# Shaping a minibinder against a bacterial carrier domain

The target is a bacterial carrier domain-containing protein.

Target sequence: MNLYDEIAAILQDILDIEGRDITPESYLIRELGAESIDLIELAVALNGRFGVEINDDDIFLKTLRMDMKEAHQQGVEAATFLAVRFPYLGRERLRGIVADIPGGPTLKVRDIVAYLNWQIEKNRGA

Its site is mostly helical. Ile37, Ile40 and Val44 offer a hydrophobic surface, bordered by the acidic Glu35, Asp38, Glu41, Asp56 and Asp57. The site also takes in Ile29 and Arg30, the stretch from Lys62 to Lys69, and Pro102 to Pro105.

The binder has 82 residues and presents three strands and two helices to the target.

Starting binder: MITIEIEEERDSDGNKYYYIYVRTPKGRVFELYETKEKFKRSVEKYRERLKKAKESGGEDGLLAKRIAEFAEILYEVEKLLQ

Backbone model:
């Protein structure tokens, strides 16, 4: 099973939903109905399954709105500022996040996959 | 020191909800998208999930500790919303 399939299965279990309805583009909160308690359980499950340290603020984009305010205050382009905080996300995804914020929570399944790939690669290099 | 800031916002459909920002000495920030009703239901859900976590992994288990940490933040938020 690849990393995406494993993450989707964990999400299915935590959210009690069919895995076939999940795609990389699915919004965890906006579409799948994830709540903060579900995200806590996800982080613990990922830590246990893959043996990597999970930083909740990074993996779940918890500082996003505050980072956007800070970028504006410093006069820095938003996606450029966010790339420092979320280096595992590509610039195109970050620009999409910035444009998507007015619609509510922006976190997608693909963002979880990207973070986990990043953390797993870091542990291998250690 | 924990600092809690609450902002009231509306989504594109006009539904009101609260953004809650929590700063800790570690620089952590939490955002909650809850109505007051949804927030209260969330607090009850945390209580139930904490109980289940203690039953399965013990009172000092990782999951139980993580849920309990967030529950303390929710208690402080609840005081501010009263």
């Amino acid at each position: 099973m690849n990393l995406y399939d494993e993450i989707a299965a964990i999400l299915q279990d935590i959210l009690d939903i069919e895995g076939r309805d999940i795609t990389p583009e699915s919004y965890l909160i906006r579409e799948l109905g994830a709540e903060s308690i579900d995200l806590i359980e996800l982080a613990v499950a990922l830590n246990g399954r893959f043996g990597v340290e999970i930083n909740d603020d990074d993996i779940f984009l918890k500082t996003l709105r505050m980072d956007m305010k800070e970028a504006h205050q410093q006069g820095v382009e938003a996606a450029t500022f966010l790339a420092v905080r979320f280096p595992y996300l590509g610039r195109e995804r970050l620009r999409g996040i910035v444009a998507d914020i007015p619609g509510g929570p922006t976190l997608k399944v693909r963002d979880i996959v990207a973070y986990l790939n990043w953390q797993i690669e870091k542990n291998r290099g250690a | 020191m924990i600092t809690i800031e609450i902002e009231e916002e509306r989504d594109s459909d006009g539904n009101k909800y609260y953004y809650i920002y929590v700063r800790t000495p570690k620089g952590r920030v939490f955002e909650l998208y809850e109505t007051k009703e949804k927030f209260k239901r969330s607090v009850e859900k945390y209580r139930e999930r904490l109980k289940k976590a203690k039953e399965s992994g013990g009172e000092d288990g990782l999951l139980a500790k993580r849920i309990a940490e967030f529950a303390e933040i929710l208690y402080e938020v609840e005081k501010l919303l009263q």

All structures and changes in binding described here are computed, and none has been confirmed by measurement. Each design makes replacements in the working design, the best binder so far, and is compared with it.

## 1. R23M + R49S

Consider R23M + R49S. Binder Arg23 only grazes target Met66, while Arg49, on the first helix, lies against target Ile37 and forms salt bridges with Asp38 and Glu41. Predicted affinity is sharply lowered, and the starting binder stays.

No reliable bound arrangement emerges. Serine is too short and lacks the charge to do the arginine's job, a plausible cause, though R23M may contribute.

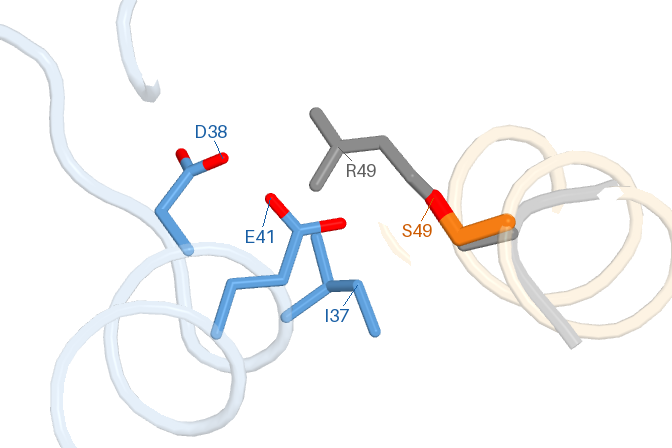
R49S beside target Ile37, Asp38 and Glu41, with the old side chain gray, the new one orange and target residues blue. Throughout, dashed lines are the polar contacts of just the one model drawn; the text goes by what most predictions agree on, which may be fewer bonds.

## 2. R23F + R49N

The same arginines change, one at the fringe of target Met66 and one paired with target Asp38 and Glu41. When R23F + R49N goes in, predicted affinity falls, and the pair is dropped.

Again the binder finds no convincing placement. Asparagine can hydrogen bond but cannot form a salt bridge. Both designs remove two positive charges, so neither separates the positions.

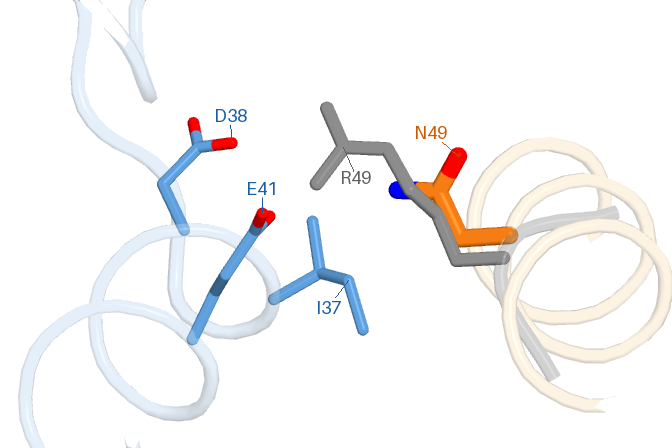
R49N with target Ile37, Asp38 and Glu41.

## 3. D11N + S42V

Take D11N + S42V. Binder Asp11, on the first strand, has no consistent target contact, and Ser42, on the first helix, just brushes target Glu35. The pair helps predicted binding, and this becomes the working design.

Neither new side chain engages the target steadily, so the contacts do not explain the gain.

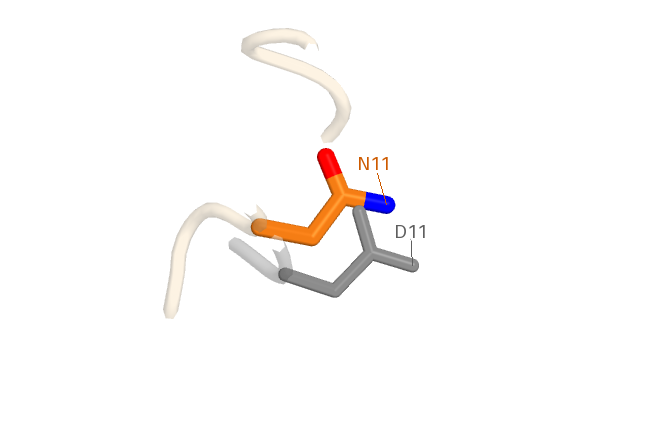
D11N, with no target residue near enough to be drawn.

## 4. V29K + K45R

Binder Val29, on the third strand, scarcely reaches target Lys62. Lys45, on the first helix, pairs with target Glu35 and rests on Ile37. V29K + K45R registers a large predicted gain, and both are carried forward.

Lys29 lies against target Met66. Arg45 keeps the lysine's contacts and adds a salt bridge to target Asp38, as its broad guanidinium group allows. Elsewhere, binder Asn11 settles against target Pro102 and Gly104, hydrogen bonding to the Pro102 backbone. Any of these could contribute.

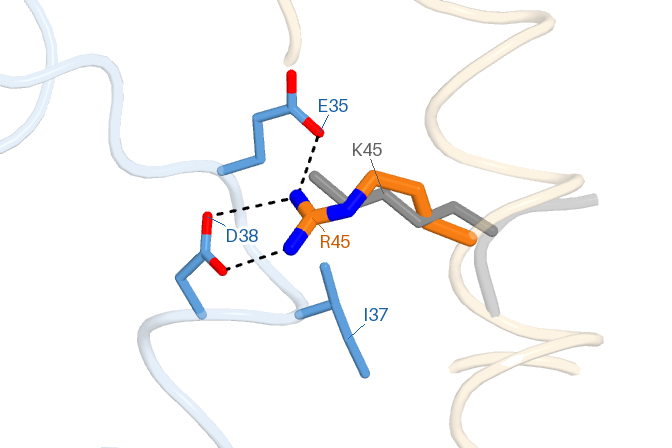
K45R with target Glu35, Ile37 and Asp38.

## 5. N11D + F30K

Binder Asn11 hydrogen bonds to the backbone of target Pro102 and sits against Pro102, Gly103 and Gly104. Phe30, on the third strand, lies along target Lys62. Where N11D + F30K is made, predicted affinity drops steeply, and neither is kept.

Asp11 only skims the glycines, and neighboring binder Ser12 and Asp13 lose contacts too. Lys30 leaves target Lys62 for a salt bridge with Asp57. That bridge may be poor compensation for an aromatic ring against the lysine's aliphatic stem, but the two replacements are not separated here.

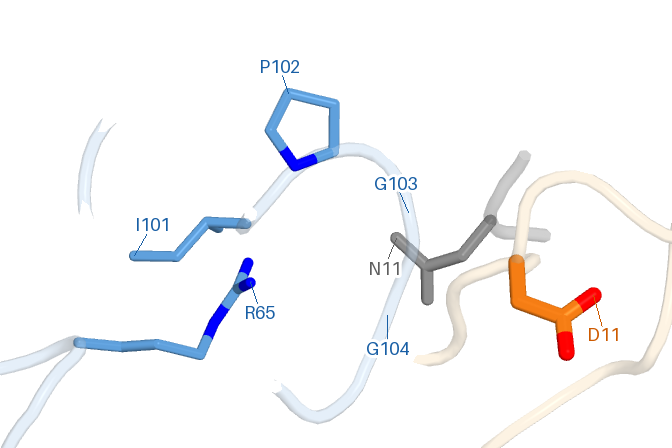
N11D with target Arg65 and Ile101 through Gly104.

## 6. E9Y + S12D

Consider E9Y + S12D. Binder Glu9, on the first strand, forms a salt bridge with target Arg65, and Ser12, in the following loop, hydrogen bonds to the Pro102 backbone. Modelled affinity is lowered, and the working design stands.

Tyr9 hardly meets Arg65, Asp12 has no steady partner, and binder Asn11 loses its hold on target Pro102 and Gly104. Losing the charge pair and the loop contacts together probably outweighs new packing between binder Arg66 and target Val44.

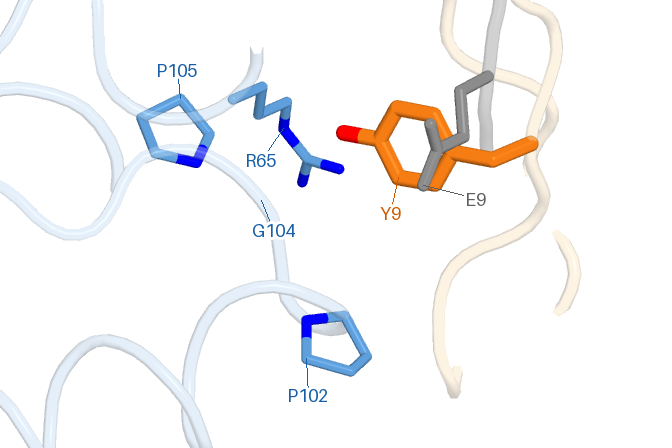
E9Y with target Arg65, Pro102, Gly104 and Pro105.

## 7. N11D + T35Y + R66K

Binder Asn11 holds target Pro102 through Gly104, Thr35 on the third strand has no regular partner, and Arg66 on the second helix pairs with target Asp56. With N11D + T35Y + R66K, predicted affinity rises, and all three enter the working design.

Tyr35 reaches target Ile29 and Arg30, while Lys66 keeps the Asp56 bridge and adds packing on Ile40. This extra burial may drive the gain. Asp11 again makes only glancing contact, and binder Glu7 loses its bridge to target Lys69. However, binder Ser12 shifts its backbone hydrogen bond from target Pro102 to Gly103, and Tyr17 meets Gly104. Aspartate at 11 is evidently tolerable in this setting, which casts more suspicion on F30K in design 5.

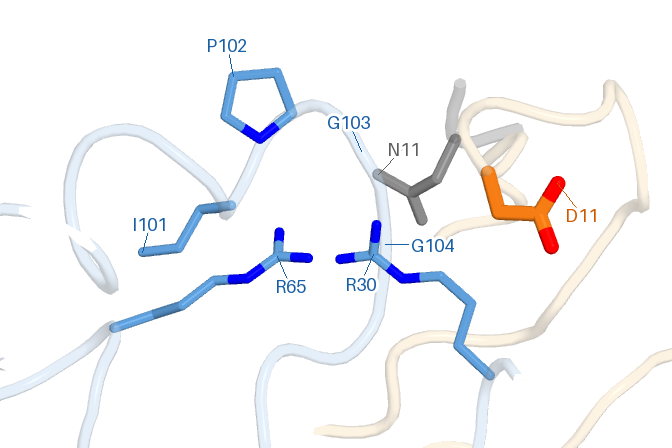
N11D with target Arg30, Arg65 and Ile101 through Gly104.

## 8. Y19I + L32V + F70M

Take Y19I + L32V + F70M. Binder Tyr19, on the second strand, rests on target Arg65; Leu32, on the third, grazes Lys62; and Phe70, on the second helix, contacts Ile40. These smaller side chains help predicted binding, and all are kept.

Ile19 and Val32 only brush target Arg65 and Ser36, respectively, while Met70 retains Ile40. Binder Tyr21 takes up packing on target Arg65, and Ile67 on Ile37. Meanwhile binder Glu31 loses a hydrogen bond to the target Leu64 backbone, and Tyr35 leaves Arg30. Less bulk may let the surfaces settle together, though no single replacement can be credited.

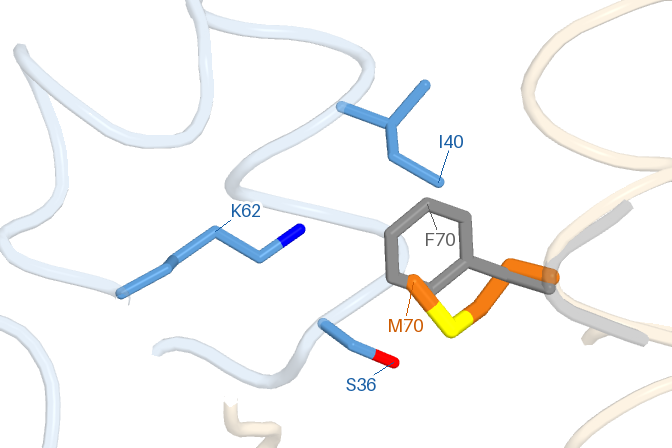
F70M with target Ser36, Ile40 and Lys62.

## 9. N15R + K38A + I67M

Binder Asn15, on the second strand, has no stable contact. Lys38, on the first helix, pairs with target Glu35 and hydrogen bonds to the Gly33 backbone, and Ile67, on the second helix, touches Ile37. N15R + K38A + I67M registers little predicted change and is not adopted.

Arg15 grazes target Arg30, and Met67 keeps Ile37. Ala38 gives up the lysine's polar contacts, but binder Arg41 now pairs with target Glu35, perhaps covering the loss.

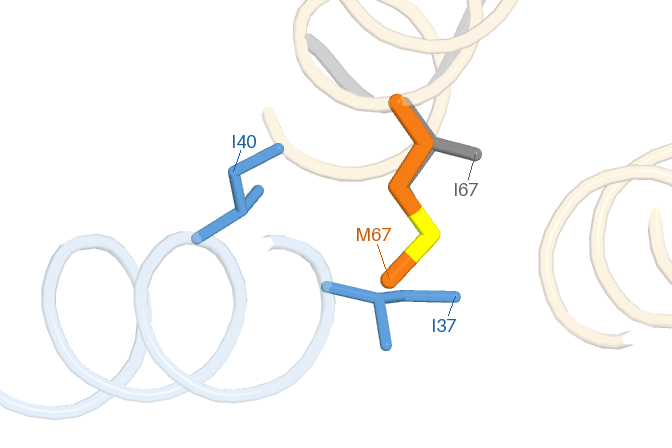
I67M with target Ile37 and Ile40.

## 10. E34L + Y35W

On the third strand, binder Glu34 hydrogen bonds to both the backbone and side chain of target Ser36, and Tyr35 lies against Ile29. Where E34L + Y35W is made, predicted affinity slips, and both are discarded.

Leucine's side chain cannot hydrogen bond, and Leu34 loses steady contact. Trp35 keeps Ile29 and reaches target Pro105, but contacts shift elsewhere, with binder Tyr33 leaving Ile29 and Glu9 leaving Arg65. The lost Ser36 bonds are a likely cost, and tryptophan's bulk may be another.

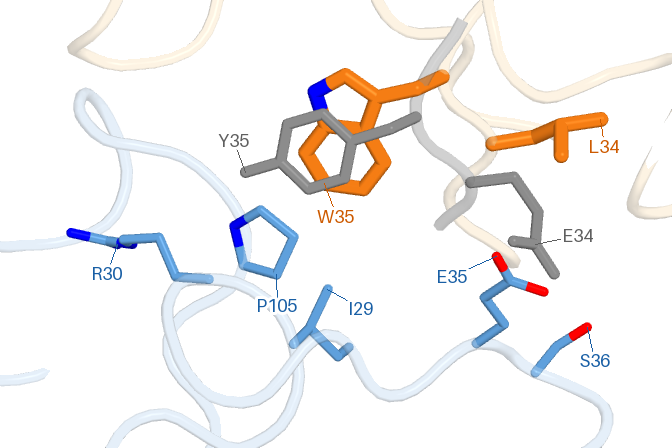
Y35W and E34L with target Ile29, Arg30, Glu35, Ser36 and Pro105.

## 11. N15R + I67M + E78R

Consider N15R + I67M + E78R. Binder Ile67 contacts target Ile37, while Asn15 and the second helix's Glu78 have no steady partners. Predicted affinity is neither raised nor lowered appreciably, so the working design stays.

Arg15 hydrogen bonds to the target Arg30 backbone, Met67 spans Ile37 and Ile40, and Arg78 remains free. The added contacts seem worth little.

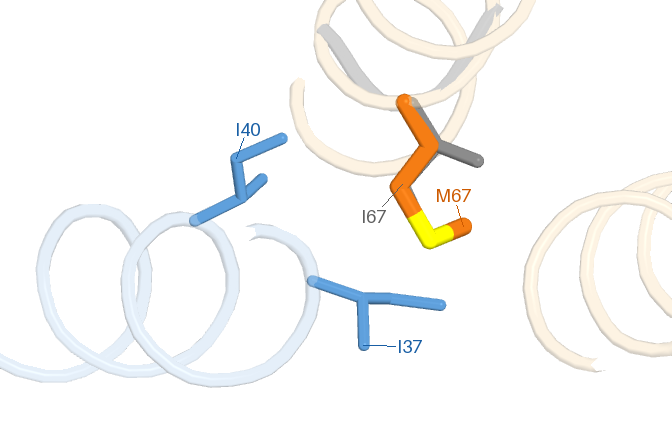
I67M beside target Ile37 and Ile40.

## 12. N15R + I67M

Here only the unengaged binder Asn15 and Ile67, which meets target Ile37, are replaced. With N15R + I67M, predicted affinity holds, and the pair is set aside.

Arg15 again finds the target Arg30 backbone, and Met67 keeps Ile37. Omitting E78R makes no evident difference, consistent with its lack of contacts.

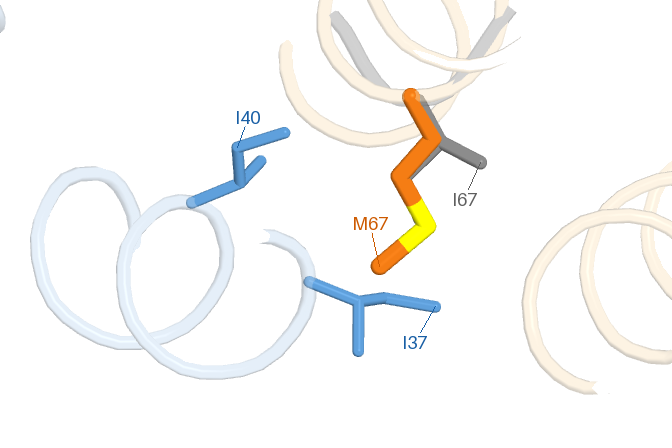
I67M near target Ile37 and Ile40.

## 13. K38A + I67M

Take K38A + I67M, where binder Lys38 engages target Gly33 and Glu35, and Ile67 touches Ile37. Predicted binding hardly changes, and neither is retained.

Met67 preserves the packing. As in design 9, binder Arg41 picks up target Glu35, suggesting that this acid can accept either basic partner.

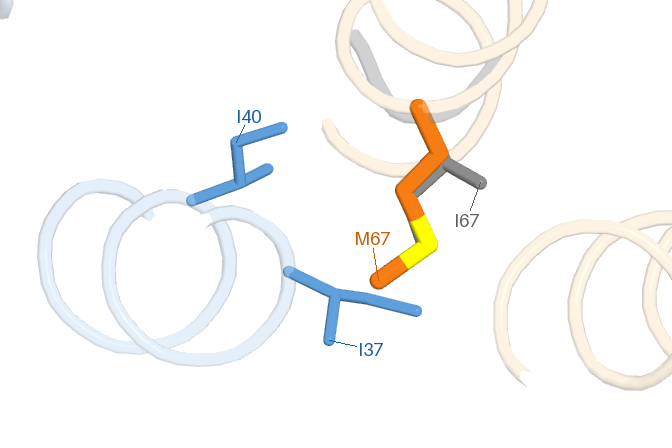
I67M shown with target Ile37 and Ile40.

## 14. R49K + I67M

Binder Arg49 and Ile67 both lie against target Ile37, and Arg49 also pairs with Glu41. R49K + I67M registers as roughly neutral for predicted affinity and is not carried forward.

All these contacts survive. Unlike serine or asparagine, lysine offers a long aliphatic stem and a positive tip, which appear to be what position 49 needs.

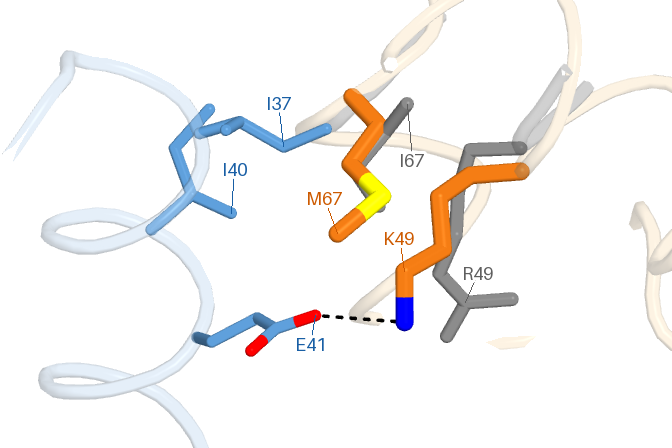
R49K and I67M with target Ile37, Ile40 and Glu41.

## 15. N15R + I73V

Neither binder Asn15 nor Ile73, on the second helix, steadily touches the target. Where N15R + I73V is made, predicted affinity is essentially preserved, and the working design remains.

Val73 stays out of contact. Arg15 bonds to the target Arg30 backbone without apparent benefit, perhaps because an exposed hydrogen bond competes with water.

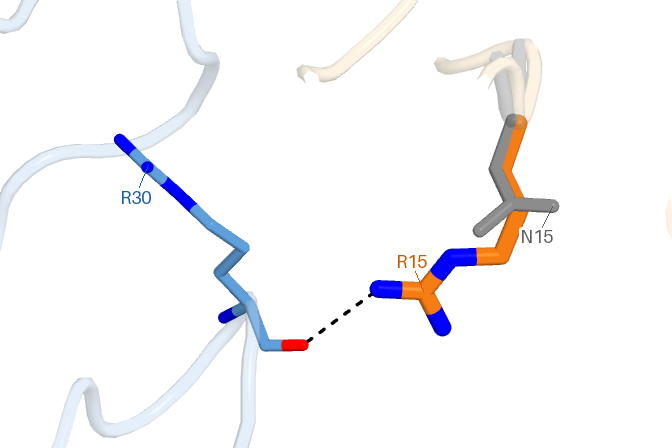
N15R with target Arg30.

## 16. R49K + A71S

Consider R49K + A71S. Binder Arg49 contacts target Ile37 and Glu41, while Ala71, on the second helix, has no lasting contact. Modelled affinity is about the same, and the pair is left out.

Lys49 again reproduces the arginine's contacts, and Ser71 adds none. Binder Glu31 regains its hydrogen bond to the target Leu64 backbone, to no clear effect.

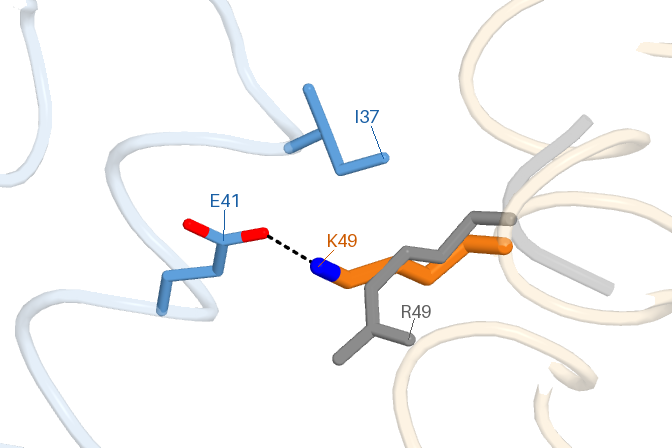
R49K with target Ile37 and Glu41.

## 17. I4V + E37A + A68K

Binder Ile4, Glu37 and Ala68, on the first strand and the two helices, all lack steady target contacts. When I4V + E37A + A68K goes in, predicted affinity holds, and the working design is unchanged.

The new residues are equally uninvolved. Binder Glu34 and Tyr46 gain packing on target Ser36, while Arg49 loses Ile37 and Met70 loses Ile40, shifts that may roughly cancel.

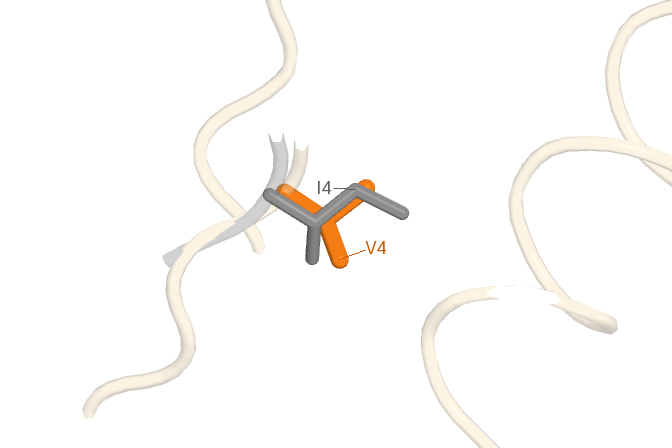
I4V, with no target residue within drawing range.

## 18. R10K + K38A + R45K

Take R10K + K38A + R45K. Binder Arg10, on the first strand, grazes target Pro102; Lys38 engages Gly33 and Glu35; and Arg45 contacts Glu35, Asp38 and Ile37. Predicted binding barely changes, and these are not adopted.

Lys10 remains marginal, Ala38 only brushes target Glu35, and Lys45 keeps just the Glu35 bridge. Tolerance of these losses cautions against crediting K45R alone for design 4.

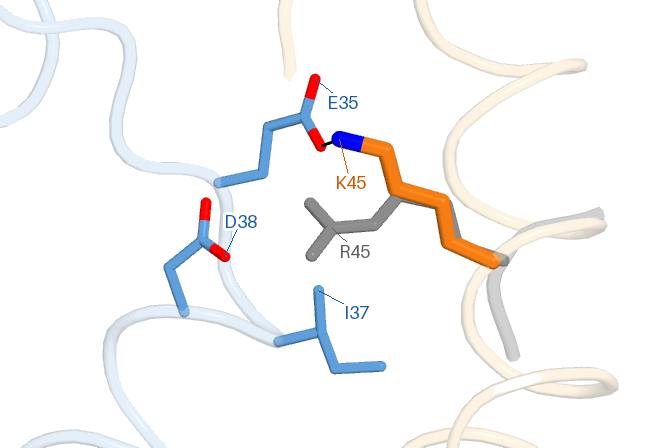
R45K with target Glu35, Ile37 and Asp38.

## The resulting binder

Design 8 is the best overall, with a confidently modelled interface and predicted binding far better than the start. It carries Y19I + V29K + L32V + T35Y + S42V + K45R + R66K + F70M, with position 11 back at aspartate.

Final binder: MITIEIEEERDSDGNKYYIIYVRTPKGRKFEVYEYKEKFKRVVERYRERLKKAKESGGEDGLLAKKIAEMAEILYEVEKLLQ

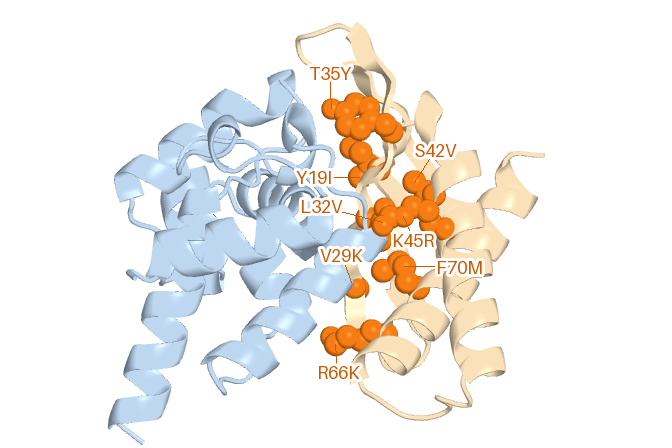
The final complex, with the target pale blue, the binder pale orange and side chains that differ from the start as orange spheres.

## What this target wants

The predictions favor covering target Ile37, Ile40 and Val44 with binder Tyr46, Leu62, Leu63, Ile67 and Met70, with methionine also acceptable at 67. Around that patch they favor long basic side chains: binder 45 for target Glu35, 49 for Glu41 and 66 for Asp56. Lysine or arginine serves at 45 and 49, whereas Lys38 appears dispensable.

On the strands, the favored arrangement puts binder Phe30 against target Lys62, Tyr21 and Lys29 against Met66, and Tyr33 and Tyr35 against Ile29. Binder Glu9 pairs with target Arg65, Glu34 hydrogen bonds to Ser36, and the backbones of Glu31 and Ser12 meet those of target Lys62 and Gly103.

The predictions argue against short neutral residues at 49 combined with hydrophobic ones at 23, lysine at 30 combined with N11D, and the pairs E9Y + S12D and E34L + Y35W. Since each was tried as a combination, individual blame remains an inference. Extra contacts at the rim, such as binder Arg15 against target Arg30, bring no clear predicted benefit.